Student: The target is a DUF551 domain-containing protein from Mariniblastus fucicola.

Target sequence: MTLPVLLDQVSDRLVAFEKEMLEKYVPVPVWVDWVVTFDENEDNDLGSSFHLNRDDVSAVIGFEKIDGRWRVCFIEMDCVDETLESEMAHVTSWTPMAELPLALRLKLLEGNPLKELELMLIERQQQLAERAKRVLRDLG

Starting nanobody, numbered sequentially along the chain: EVQLVESGGGLVQAGGSLRLFCAASGFTFRGKLAAWLRQAPGKRREWVALIAFLDYTKYADSVKDRFTISRDNAKNTVSLQMNSLKPEDTAIYFCARHYTLRSFLWGQGTQVTVSS

Co-folded model of the target and the binder:
């Protein structure tokens, strides 16, 4: 299997995941807290957008509605240790995963964050169902 | 009803060890950033250790190789093993967890005192 075919399959999996989540669940924002480390020999094509004072980038991989569409997104935040000291998380950008440079997209998909996002959606469905039951009791 | 509760603090001799625990109720640690921070008398609060997805961990230089953060998803707890304690580790230790996209939830803290 050639590299272009493999890359198309990765992109197809993201699109299929986004569609599947909308078919199976009432969509709500969910996220996984991710810390990305870079190897300058492996990751030198990622560009300057991820150059911080540190080799790490504090990030969130989320399922979020952007421009009217639910997308798997990379959400950049200030450095994690600075964020923790300030008591506030400062989001600097939202980027759909499919629009990221290839090397970053592949690196972020390692460890299968999509599985974790679905588990969080399942948990949120249960919470919403409990809330809906309470509302229905109140409405009579 | 959403809470973080720290425990395990106390008085210990220099060179000793303590294990701190952070228990969550009303939400889970799974997949979310959790951290330990500390505040010594007269100083700013500083981060100590964090744990993220896939058990990624990071430590402040001052505690590296002496402290170990871990998470138990089944018990819904995060812990901090502190070895080779020094008097300068004396502080109130706080547990924190990424709560909304833009905010962290904090516990009330537990005192650790290291005597020489």
């Amino acid at each position: 299997m050639t590299l272009p075919v493999l890359l198309d399959q990765v992109s197809d999996r993201l699109v299929a995941f986004e569609k599947e989540m909308l078919e199976k669940y009432v969509p709500v924002p969910v996220w996984v807290d991710w810390v990305v480390t870079f190897d300058e020999n492996e990751d030198n094509d990622l560009g300057s957008s991820f150059h911080l004072n540190r080799d790490d980038v504090s990030a969130v991989i989320g399922f979020e509605k952007i421009d009217g569409r639910w997308r798997v997104c990379f959400i950049e935040m200030d450095c994690v240790d600075e964020t923790l000291e300030s008591e506030m998380a400062h989001v600097t950008s939202w980027t759909p995963m499919a629009e990221l440079p290839l090397a970053l997209r592949l690196k972020l998909l390692e460890g299968n964050p999509l599985k974790e996002l679905e588990l969080m959606l399942i948990e949120r469905q249960q919470q919403l169902a409990e809330r809906a039951k309470r509302v229905l009791r109140d409405l009579g | 009803e959403v809470q973080l509760v720290e425990s395990g603090g106390g008085l210990v001799q220099a060179g000793g060890s303590l294990r701190l625990f952070c228990a969550a109720s009303g939400f889970t640690f799974r997949g979310k950033l959790a951290a330990w921070l500390r505040q010594a008398p007269g100083k700013r609060r500083e981060w100590v250790a964090l744990i993220a997805f896939l058990d990624y961990t990071k430590y402040a230089d001052s505690v590296k190789d002496r402290f170990t953060i871990s998470r138990d998803n089944a018990k819904n707890t995060v812990s901090l093993q502190m070895n080779s304690l020094k008097p300068e580790d004396t502080a109130i230790y706080f547990c924190a967890r990424h709560y909304t996209l833009r905010s962290f939830l904090w516990g009330q803290g537990t005192q650790v005192t290291v005597s020489s």

Tutor: All the structures and binding effects here are computed, and none is measured.

Student: What does Arg102Glu do in the nanobody's CDR3?

Tutor: Predicted binding is essentially unchanged. Arginine touches target Val91, while glutamate also reaches Ala89 and His90 and hydrogen-bonds to that strand's backbone. Binder His98 loses its hydrogen bond to target Trp31, which may offset the gain. The starting design remains the template.

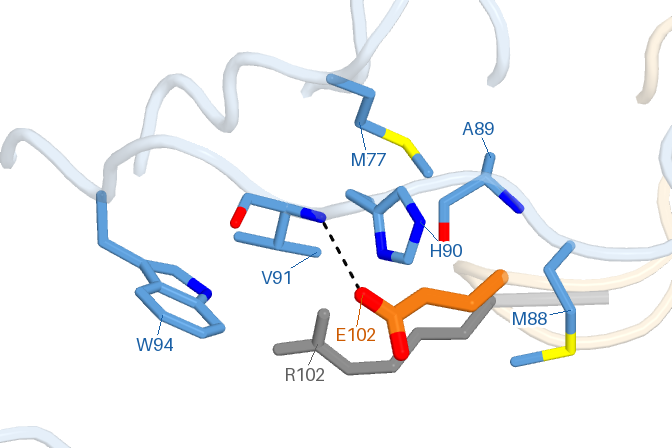
Arg102Glu near target Ala89, His90 and Val91, with the old side chain gray, the new one orange and target residues blue. In every panel, a dashed line is a polar contact in that particular model; the description keeps to bonds found in a majority of the models.

Student: And Phe104Ser, also in CDR3?

Tutor: It is predicted to be severely damaging. Phenylalanine rests against target Ala89, and with serine the complex cannot be modelled reliably. A small polar group probably cannot replace the ring's hydrophobic bulk.

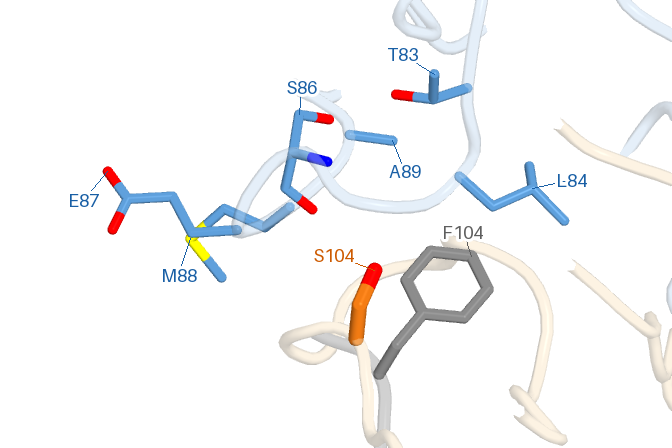
Phe104Ser with target Leu84 and Ala89.

Student: What about Phe53Ser in CDR2?

Tutor: This is predicted to be tolerated, leaving the template as it is. Phenylalanine contacts target Val32, Trp34, Pro113 and Glu116. Of those, serine keeps only Trp34, but it preserves the backbone pairing with target Asp33 and adds a side-chain hydrogen bond to that backbone. Although neighboring contacts shift too, the ring looks dispensable.

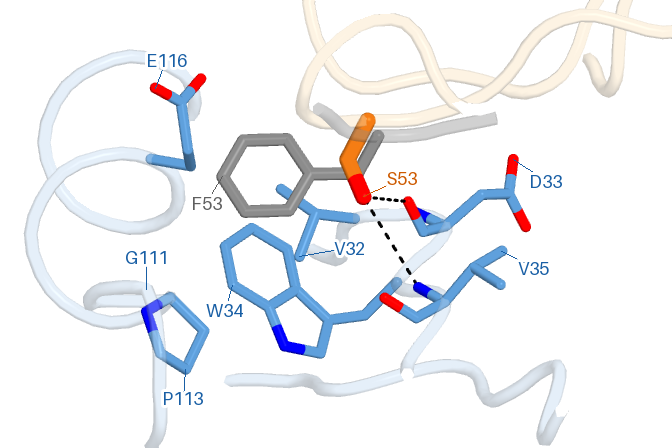
Phe53Ser with target Val32, Asp33, Trp34, Pro113 and Glu116.

Student: How does Leu54Tyr fare, next door?

Tutor: Predicted binding stays about level, so it is not adopted. Tyrosine keeps leucine's contacts with target Trp34 and Gly111 and extends to Glu110, while binder His98 again loses its bond to target Trp31. The extra reach brings no evident net benefit.

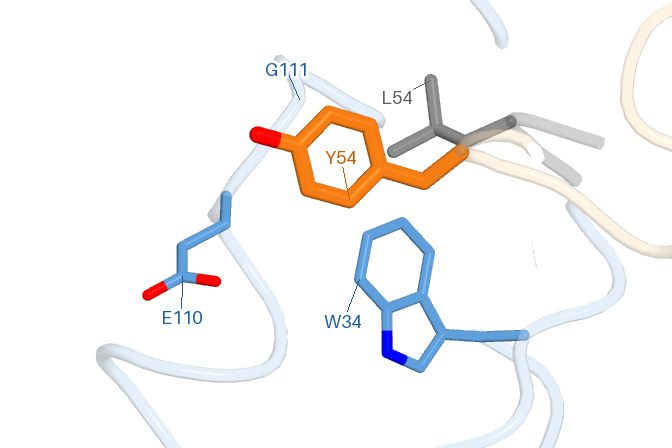
Leu54Tyr with target Trp34, Glu110 and Gly111.

Student: What happens with Lys32Trp in CDR1?

Tutor: It is computed to be strongly unfavorable. Lysine lies against target Trp31 and Met120, whereas the mutant yields no trustworthy binding arrangement. Perhaps a slim, flexible chain fits there and a rigid indole does not.

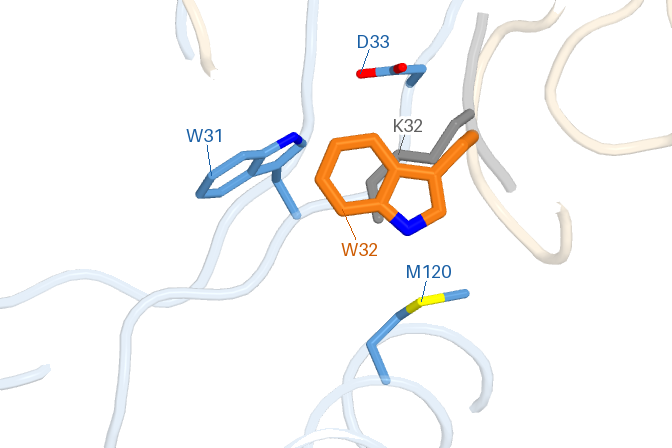
Lys32Trp with target Trp31, Asp33 and Met120.

Student: And Thr100Tyr in CDR3?

Tutor: That is expected to hurt badly. Threonine only grazes target Trp31, yet with tyrosine the nanobody has no dependable placement. Crowding or an altered loop shape could be responsible, though the contacts cannot settle it.

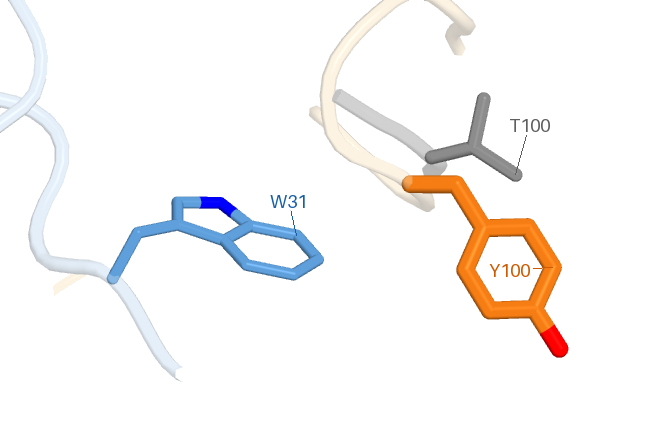
Thr100Tyr beside target Trp31.

Student: What about Leu54Pro/Arg102Trp, changing CDR2 and CDR3 together?

Tutor: Predicted binding is improved, and this mutant becomes the template. Pro54 keeps target Trp34 but drops Gly111, and Trp102 touches target Val91 as arginine does. Binder Phe53 gains a backbone hydrogen bond with target Val35 and binder Trp106 meets target Leu84, although the nanobody loses a contact with target Val32 and its bond to Trp31. Proline may brace CDR2 for backbone pairing, but neither substitution can be credited alone.

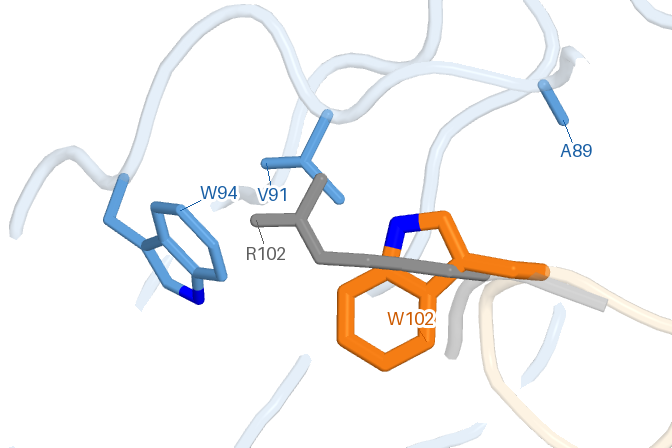
The Arg102Trp substitution with target Ala89, Val91 and Trp94.

Student: What does Lys58Gly do in CDR2?

Tutor: It is predicted to be tolerated, with no gain to carry forward. Lysine forms a salt bridge with target Asp56 in the starting design, but has no persistent partner in this template, and glycine has none either. There seems little to lose.

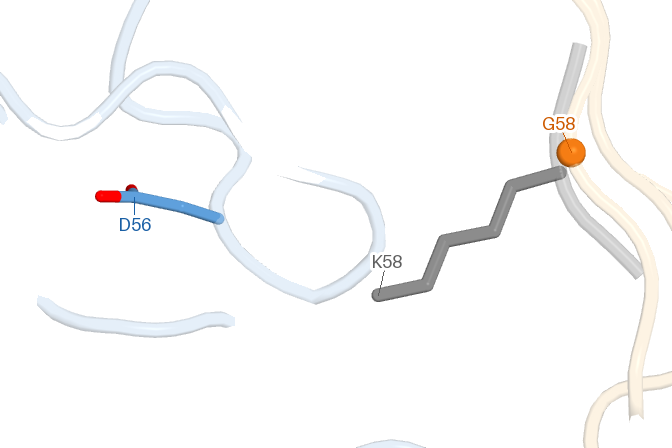
Lys58Gly near target Asp56.

Student: And His98Lys in CDR3?

Tutor: Predicted binding is sharply reduced. Histidine sits against target Asp33 and hydrogen-bonds to it, while lysine stays in contact and forms a salt bridge. Complementary charge is apparently no substitute for the compact ring and its directed hydrogen bond.

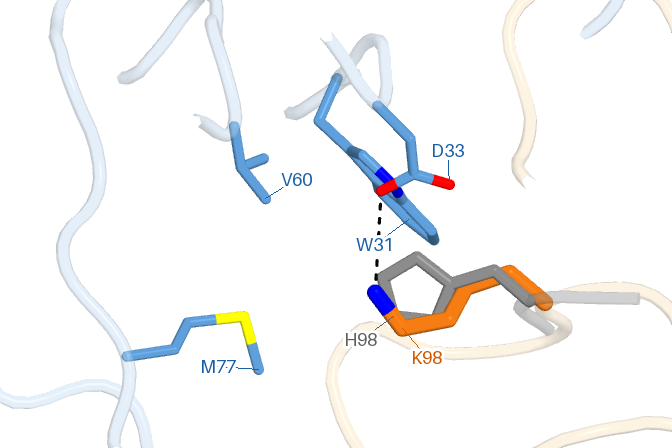
His98Lys with target Trp31, Asp33, Val60 and Met77.

Student: How about Gly31Ser/Leu33Val in CDR1?

Tutor: The pair is computed to be unfavorable, so the template stands. Both positions keep their backbone hydrogen bonds to target Asp33, and serine adds contacts with target Val32 and Met120 plus a hydrogen bond to Glu116. Those gains do not explain the decline. Losing glycine's freedom or introducing valine's branching might strain the loop, but their effects cannot be separated.

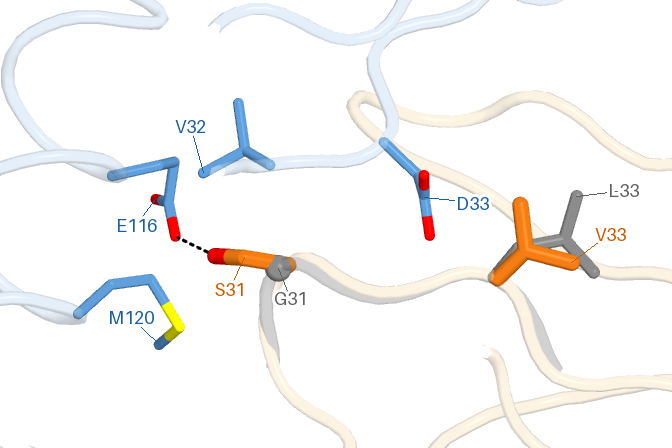
Gly31Ser/Leu33Val with target Val32, Asp33, Glu116 and Met120.

Student: What does Trp102Tyr do?

Tutor: Predicted binding is much the same, and tryptophan stays. Either ring leans on target Val91, and in the mutant binder Leu101 also reaches target Trp94. The choice between these aromatics seems to matter little.

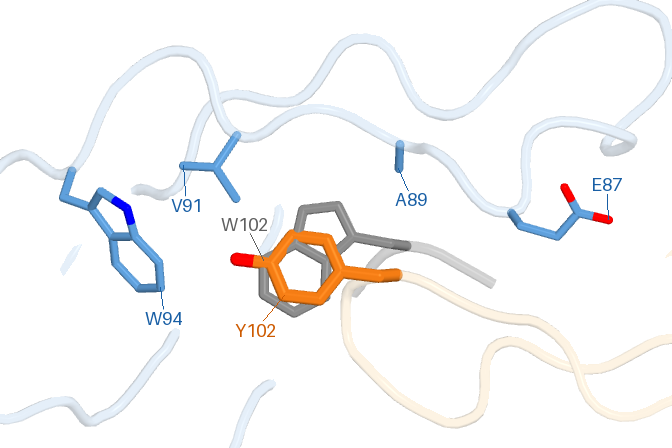
Trp102Tyr with target Ala89, Val91 and Trp94.

Student: And Phe53Pro?

Tutor: This is predicted to be advantageous and joins the template. Proline gives up contact with target Glu116 and the backbone hydrogen bond with Asp33, consistent with its lack of an amide hydrogen. It nestles against target Asp33 and Trp34 and keeps the backbone bond with Val35. Consecutive prolines may hold CDR2 in a shape that suits this strand.

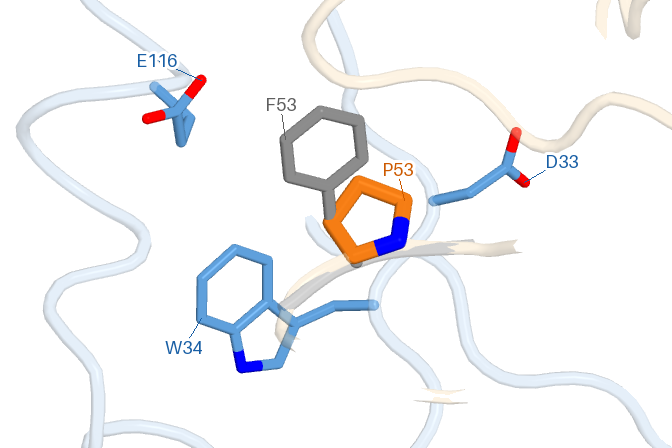
Phe53Pro with target Asp33, Trp34 and Glu116.

Student: How does His98Asn fare?

Tutor: It is expected to hurt greatly. In this template histidine lies against both target Trp31 and Asp33. Asparagine retains the Trp31 contact and a hydrogen bond to Asp33, but no longer fits closely against the aspartate. The bond alone appears insufficient.

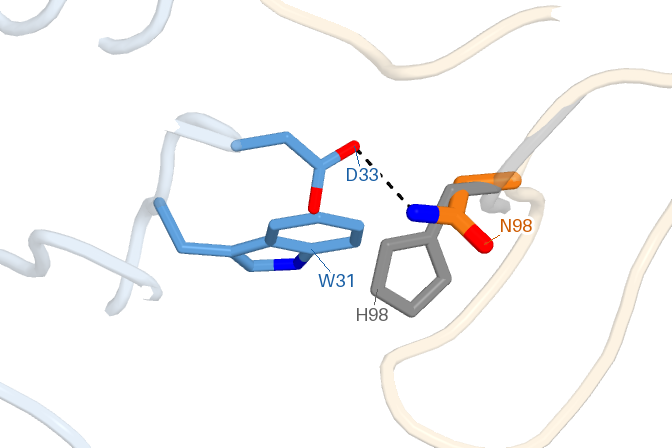
His98Asn with target Trp31 and Asp33.

Student: What about Trp102Glu?

Tutor: It is computed to be favorable, giving a new template. Tryptophan touches only target Val91, whereas glutamate spans Ala89, His90 and Val91 and hydrogen-bonds to the Val91 backbone. Binder Thr28 gains a hydrogen bond to target Glu123, while some contacts with target Leu84 and Glu85 disappear.

Student: Why is glutamate neutral in the starting design, then?

Tutor: There it replaces arginine, and CDR2 lacks the prolines. Both the comparison and the background differ, so its value may depend on how the rest of the nanobody sits.

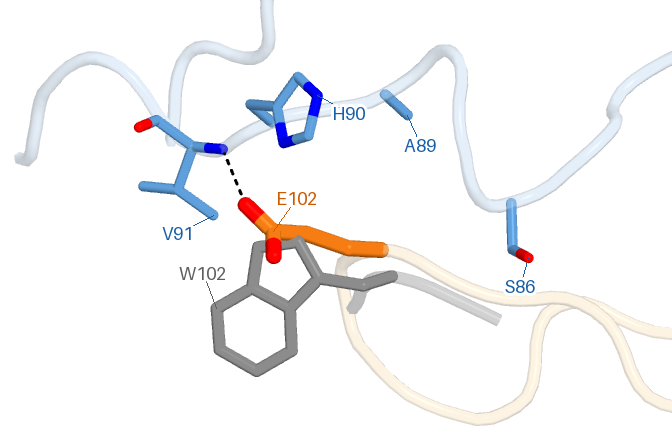
Trp102Glu with target Ala89, His90 and Val91.

Student: And His98Thr?

Tutor: Predicted binding is reduced, so histidine stays. Like asparagine, threonine touches target Trp31 and hydrogen-bonds to Asp33 without histidine's close fit against it. Binder Arg30, Lys32 and Arg45 also lose interactions with target Glu116, Trp31 and Glu85, respectively. The histidine ring may help seat the wider interface.

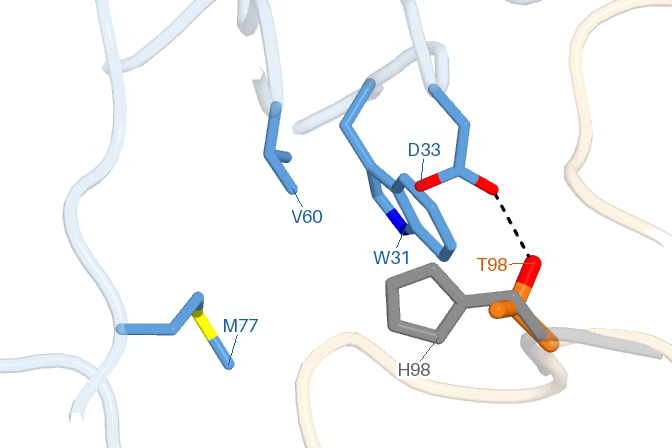
His98Thr with target Trp31, Asp33, Val60 and Met77.

Student: Which design comes out best overall?

Tutor: The one carrying Phe53Pro/Leu54Pro/Arg102Glu relative to the start. Its predicted binding is greatly improved, and its interface is modelled with confidence.

Its sequence is: EVQLVESGGGLVQAGGSLRLFCAASGFTFRGKLAAWLRQAPGKRREWVALIAPPDYTKYADSVKDRFTISRDNAKNTVSLQMNSLKPEDTAIYFCARHYTLESFLWGQGTQVTVSS

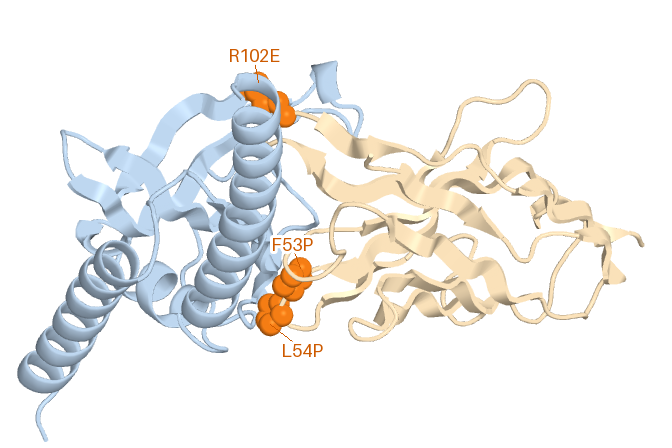
The whole final complex, with the target pale blue, the nanobody pale orange and side chains that differ from the start as orange spheres.

Student: So what does this target want from a binder?

Tutor: The predictions favor close recognition of the target strand from Trp31 to Val35. Binder Gly31 and Leu33 bond to target Asp33 through their backbones, Lys32 lies along target Trp31, and Pro53 and Pro54 sit against target Trp34, with Pro53 also pairing with Val35. At binder position 98 they favor histidine, which combines a snug ring with a hydrogen bond to target Asp33.

In the rest of CDR3, they favor glutamate at 102 to engage the target's Val91 backbone, at least alongside the prolines, and the hydrophobic bulk of Phe104, which ends up against target Leu84. Binder Leu101 contacts target Trp31, Ile75 and Val91. Around this core, binder Thr28, Arg30, Arg45 and Tyr56 make polar links to target Glu123, Glu116, Glu85 and Asp56, respectively, though no substitution tests these or Leu101 directly.

The predictions argue against large aromatics at binder positions 32 and 100, serine at 104, lysine, asparagine or threonine at 98, and the Gly31Ser/Leu33Val pair. They also caution against choosing a side chain just for an added contact or salt bridge, since fit and loop shape appear to matter more here.